# Design review: a minibinder for a yeast Arf-GAP domain

The starting design was a 93-residue minibinder that laid two helices against the Arf-GAP domain of ADP-ribosylation factor GTPase-activating protein effector protein 2 from Saccharomyces cerevisiae.

Target sequence: KKALSALLRDPGNSHCADCKAQLHPRWASWSLGVFICIKCAGIHRSLGTHISKVKSVDLDTWKEEHLVKLIQFKNNLRANSYYEATLADELKQRKITDTSSLQNFIKNKYEYKKWIGDLSSIE

Starting binder sequence: NSLTPEQRKEYDALIRHYVRLAKRAKRVRKEFREAGGSPDNEELFYKLIGAFMALDNAKEDLRELLDKALGRKFTDAEIDAILSYYEKKYAGQ

Co-folded model of the target and the binder:
Amino acid sequence: KKALSALLRDPGNSHCADCKAQLHPRWASWSLGVFICIKCAGIHRSLGTHISKVKSVDLDTWKEEHLVKLIQFKNNLRANSYYEATLADELKQRKITDTSSLQNFIKNKYEYKKWIGDLSSIE
Amino acid sequence: NSLTPEQRKEYDALIRHYVRLAKRAKRVRKEFREAGGSPDNEELFYKLIGAFMALDNAKEDLRELLDKALGRKFTDAEIDAILSYYEKKYAGQ
Repeated sequence: KKALSALLRDPGNSHCADCKAQLHPRWASWSLGVFICIKCAGIHRSLGTHISKVKSVDLDTWKEEHLVKLIQFKNNLRANSYYEATLADELKQRKITDTSSLQNFIKNKYEYKKWIGDLSSIE
Repeated sequence: NSLTPEQRKEYDALIRHYVRLAKRAKRVRKEFREAGGSPDNEELFYKLIGAFMALDNAKEDLRELLDKALGRKFTDAEIDAILSYYEKKYAGQ
């Protein structure tokens, strides 16, 4: 719980990794290593646990294994340098509020890995 | 095929946690219905979705513990039976 609080104070985690609009996300995909808002968390859940495993900072029990990826990336900005590596720069900062557009964006980002970079460069 | 004292402590904690989440989910569902029961109220709708996601997560935490502790894979039906038992047991408390 203390480790999660420390990560969430990092300025790079001020906004949801996916919609870019919601401040102070209180959910996370622990398998993907990003902090996300509840709306995006619901969309992640709909993709299936083989794509994303989500937990609430507030409601769920956290073990050390659930922190590994989040600590490795440190914050959403670093995680997105990997997941959104080839996404056009102006689109990386676009705030997405339309649900249909957000669903498509998240699916392309994580299920189809459309913009993913080289994980070894982040490690 | 019994839980060690440490496993029993973790089991009891998971059960208490699940029961708290179940009570919370009932309150959130009531709040959602009283506000009109519409997905157009996105704040309450996603609060409800989050409540059910947390319940599913707690169920999987219990499965993981029991699978490891007892050396076999528990079915959804077995886990649901355990959780239903405790939910009913603590409903009047």

All structures and effects on binding were computed with a model, not measured.

On the binder's first helix, L21 and R24 rested against target loop residue L59, H17 hydrogen-bonded to its backbone, and E10 formed a salt bridge with target K63. On the second helix, Y46 lay against target I38 and K39, M53 nestled among target W27, A41, G42 and R45, and A54 touched target L59. Binder N57 hydrogen-bonded to target D60 and the backbone of target V54. Salt bridges joined binder E42, D56 and D61 to target K39, R45 and K55, respectively, while binder E64 sat near the similarly charged target E65.

## The L59 and I38 patches and the binder's periphery

Round 1 combined R24->Y, R33->L and Y46->F, and the result was predicted to bind better than the start. Binder Y24 lay against target L59 as the arginine had, F46 kept the tyrosine's packing with target I38 and K39, and position 33 had no lasting target contact in either form. Elsewhere, binder H17 gained packing with target T61, and binder M53 a backbone hydrogen bond to target R45. An aromatic ring may cover a leucine better than a flexible, charged arginine does, but no mutation was tested alone. All three were carried into the baseline, the best design so far.

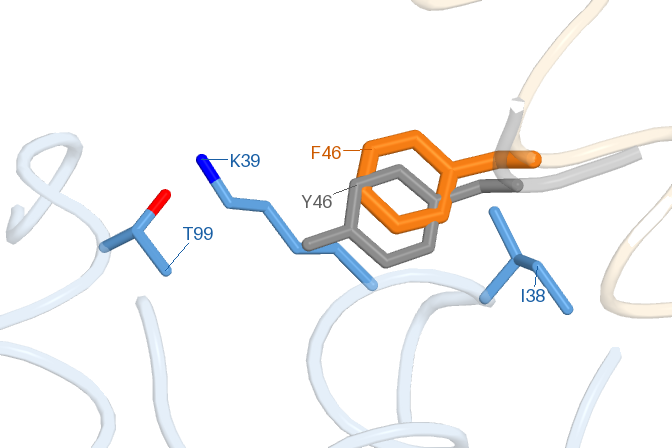
Binder Y46->F beside target I38, K39 and T99, with the old side chain in gray, the new one in orange and target residues in blue. In every panel, a dashed line is a polar contact in that particular model; the text follows the consensus of the predictions, so the two can differ.

In round 2, S2->N and F45->Y left predicted binding about the same. Neither binder position engaged the target steadily, before or after. A salt bridge formed between binder E42 and target K39, while binder E10 lost its bridge to target K63 and binder M53 its backbone hydrogen bond to target R45. These shifts brought no evident net benefit, and the baseline stood.

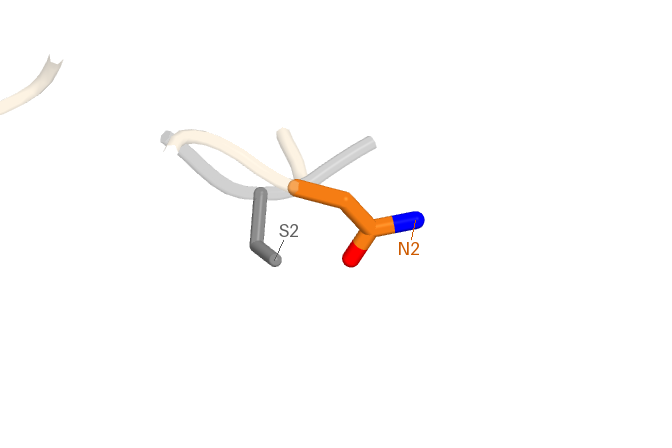
Binder S2->N, with no target residue near enough to draw.

## The site around target V54 and D60

Round 3 introduced Y24->M, M53->Q and N57->Y, and came out far behind in the prediction. In the baseline, binder Y24 covered target L59, M53 occupied the patch beside target W27, and N57 linked target V54 and D60. The variant could not be placed reliably, so its contacts were unknown. Glutamine may have been too polar for the methionine's site, or tyrosine too large for the asparagine's. None of the mutations was kept.

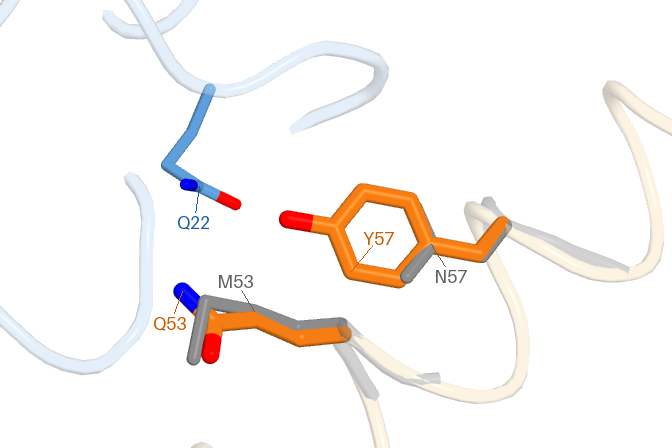
Binder M53->Q and N57->Y, with the old binder overlaid on the new pose and target Q22 drawn.

The round 4 variant, carrying F46->W and N57->Y, was expected to be a much weaker binder. Both mutations enlarged side chains already in contact, binder F46 with target I38 and K39 and binder N57 with target V54 and D60, and no dependable binding mode emerged. Asparagine's short amide can donate and accept hydrogen bonds close to the helix, a geometry tyrosine cannot reproduce. That was a plausible cause, though the tryptophan may have contributed. The baseline was retained.

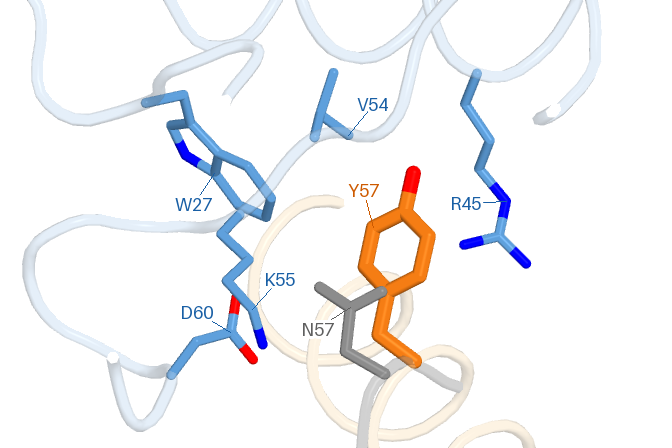
Binder N57->Y with target W27, R45, V54, K55 and D60.

## The binder surface beyond the contact face

With N1->S and F52->K, round 5 came out slightly ahead in the prediction. Neither binder position had a persistent target partner in either design, so the contacts did not explain the gain. Both mutations joined the baseline.

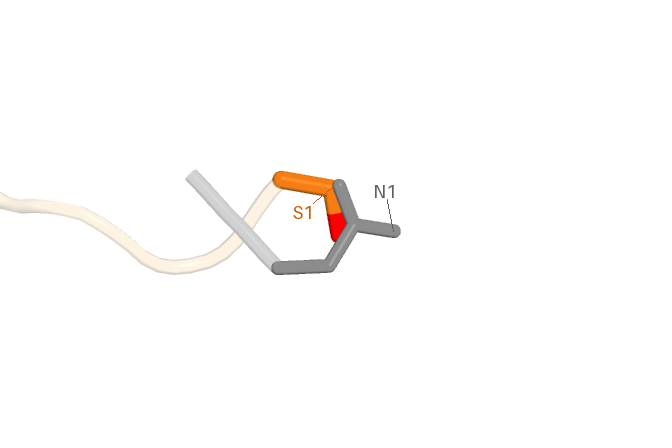
Binder N1->S, with no target residue within drawing range.

Round 6 tried K30->R and K73->E, which were expected to leave affinity essentially unchanged. The first preserved a charge and the second reversed one, but neither binder site held a regular contact with the target. Binder E42 again paired with target K39, without apparent advantage, and the mutations were dropped.

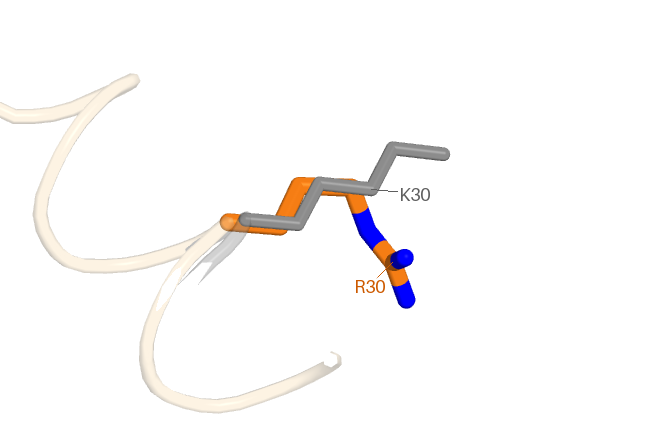
Binder K30->R, with no target residue close enough to show.

## The charged sites at target K63, D60 and R45

Round 7 paired E10->Y with N57->K and was predicted to bind far worse. Binder E10 had formed a salt bridge with target K63, and in this baseline N57 hydrogen-bonded to target R45 as well as D60 and the V54 backbone. The variant's placement was uncertain. Tyrosine lacks the charge needed for the bridge, while lysine, although opposite in charge to target D60, is long and cannot accept hydrogen bonds as an amide does. Either change could have mattered, and neither was kept.

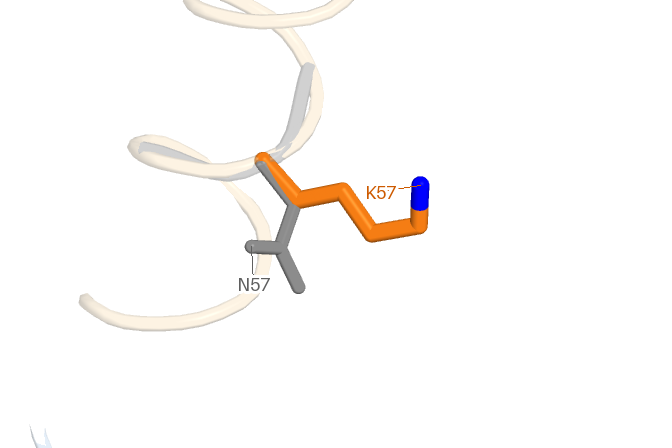
Binder N57->K, with the old binder overlaid on the new pose and no target residue near enough to draw.

D56->Y and N57->Y, made together in round 8, were expected to reduce affinity sharply. They removed the binder carboxylate that paired with target R45 and the neighboring amide that bonded to target R45, V54 and D60. No trustworthy arrangement of the complex was found. Adjacent aromatic rings probably fitted poorly where short polar groups had been, and the baseline stayed in place.

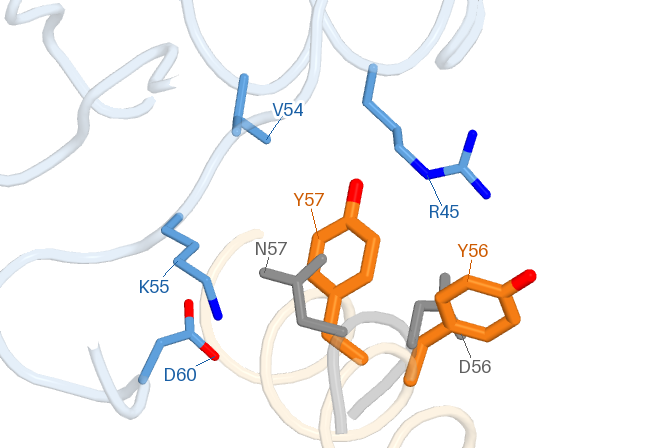
Binder N57->Y and D56->Y with target R45, V54, K55 and D60.

## Packing around target L59 and I38

Round 9 brought in L21->F, G50->I and A54->N, and the design fell far behind in the prediction. Binder L21 and A54 had both leaned on target L59, while G50 only grazed target W27, I38 and L59. The new complex was too uncertain to read contacts from. Every mutation added bulk around the same target leucine, suggesting overcrowding, although the share of each was unknown. All were discarded.

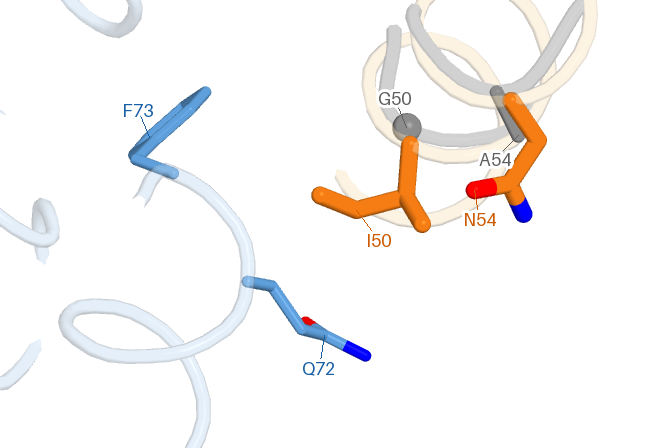
Binder G50->I and A54->N, with the old binder overlaid on the new pose and target Q72 and F73 drawn.

In round 10, H17->S and F46->D gave what was expected to be a weaker binder. Binder S17 hydrogen-bonded to target T61, but lacked the histidine's packing there and its bond to the target L59 backbone. Binder D46 still touched target I38 but no longer K39, and formed no salt bridge with that lysine. Binder L14 gained packing with target T61, while binder E64 came close to the like charge of target E65. The smaller side chains probably covered the target less well than the rings had, and they were not adopted.

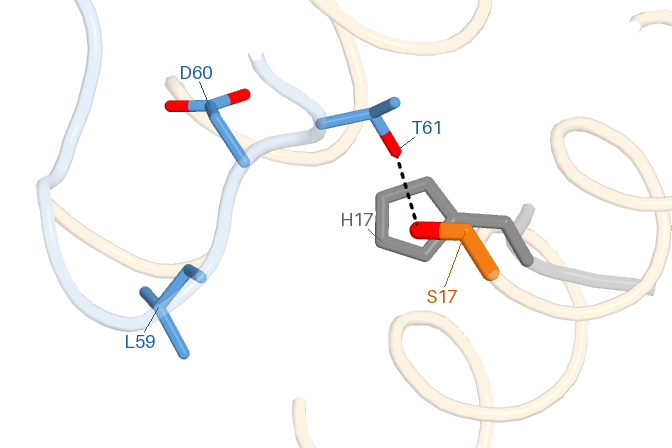
Binder H17->S with target L59, D60 and T61.

Round 11, with E6->A and F46->Y, finished about level with the baseline in the prediction. Binder position 6 had no stable target contact either way, Y46 met target I38 and K39 just as F46 had, and binder E42 regained its bridge to target K39. The hydroxyl therefore seemed to matter little, suggesting that the round 1 gain owed more to the other mutations made then. The baseline kept E6 and F46.

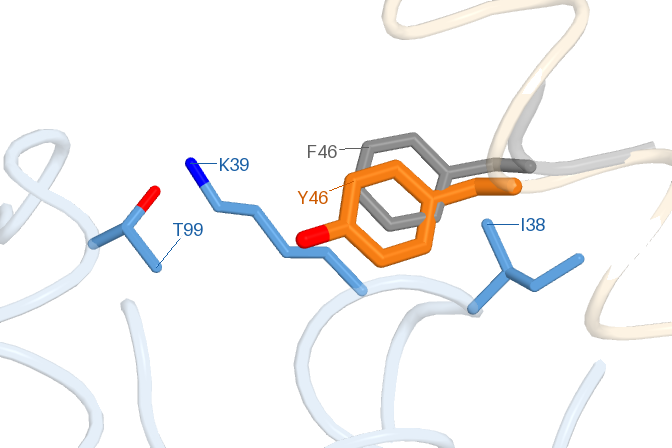
Binder F46->Y with target I38, K39 and T99.

## The target's strand and loop from V54 to K63

Round 12 made I49->L and D61->E, a pair expected to enhance affinity slightly. Binder L49 brushed target G42, where isoleucine had made no consistent contact. Binder D61 had only skimmed target K55 and T61 in the baseline, whereas E61 formed a salt bridge with the former and a hydrogen bond with the latter. Glutamate's extra methylene plausibly supplied the reach, though its effect was not separated from the leucine's. Both mutations entered the baseline.

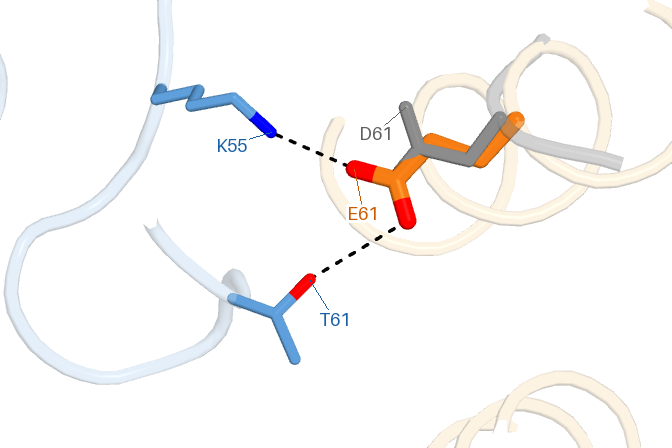
Binder D61->E with target K55 and T61.

The combination of H17->S, F46->Q and E61->Y in round 13 was predicted to bind much worse. Binder S17 lost the bond to the target L59 backbone and scarcely reached target T61, and Q46 retained target I38 but not K39. Binder Y61 lay against target T61 and K63, giving up the glutamate's salt bridge and hydrogen bond, and binder M53 lost its packing with target A41. The tyrosine's new contacts apparently could not offset losses spread across both helices, so the baseline held.

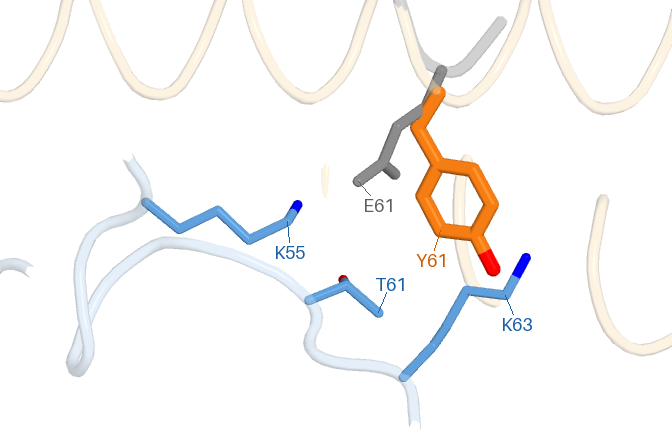
Binder E61->Y with target K55, T61 and K63.

Round 14 tested F46->W with N57->W, and the variant was expected to be a far weaker binder. Binder F46 had covered target I38 and K39, and N57 had bonded to target V54 and D60; with the tryptophans, the binder had no reliable position on the target. As in round 4, excess bulk and the loss of the amide were likely causes that could not be separated. Neither mutation was retained.

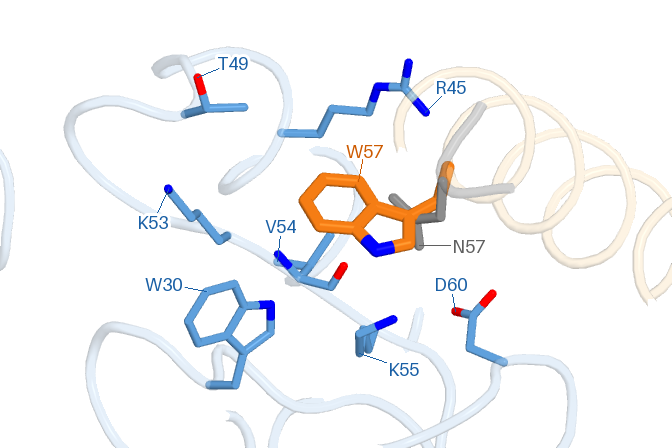
Binder N57->W with target W30, R45, T49, K53, V54, K55 and D60.

## The interface as a whole

The best design was the baseline set in round 12, carrying N1->S, R24->Y, R33->L, Y46->F, I49->L, F52->K and D61->E. It was predicted to bind far better than the start, and its interface was modelled with confidence.

Final binder sequence: SSLTPEQRKEYDALIRHYVRLAKYAKRVRKEFLEAGGSPDNEELFFKLLGAKMALDNAKEELRELLDKALGRKFTDAEIDAILSYYEKKYAGQ

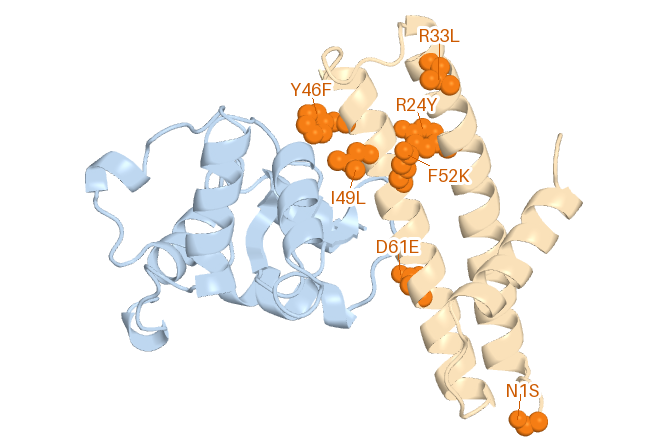
The whole final complex, with the target in pale blue, the binder in pale orange and side chains that differ from the start as orange spheres.

The predictions favored close nonpolar packing around a compact polar center. At that center, binder N57 bonded to target D60 and the V54 backbone. Every variant with tyrosine, lysine or tryptophan there fell far behind, although each also carried another mutation. Around it, the favored binder had methionine at 53 against target W27, A41, G42 and R45, phenylalanine or tyrosine at 46 over target I38 and K39, and L21, Y24 and A54 surrounding target L59, with glycine at 50 nearby.

Among the polar contacts, the predictions favored designs with histidine at binder position 17, for the target L59 backbone and T61, and acidic side chains at 10, 56 and 61, facing target K63, R45 and K55. Glutamate appeared to reach better than aspartate at 61. On the evidence of combined mutations, the binder changes to avoid were large replacements for N57, added bulk at 21, 50 and 54, polar substitutes for M53 or the ring at 46, serine at 17, and tyrosine in place of those bridging acids.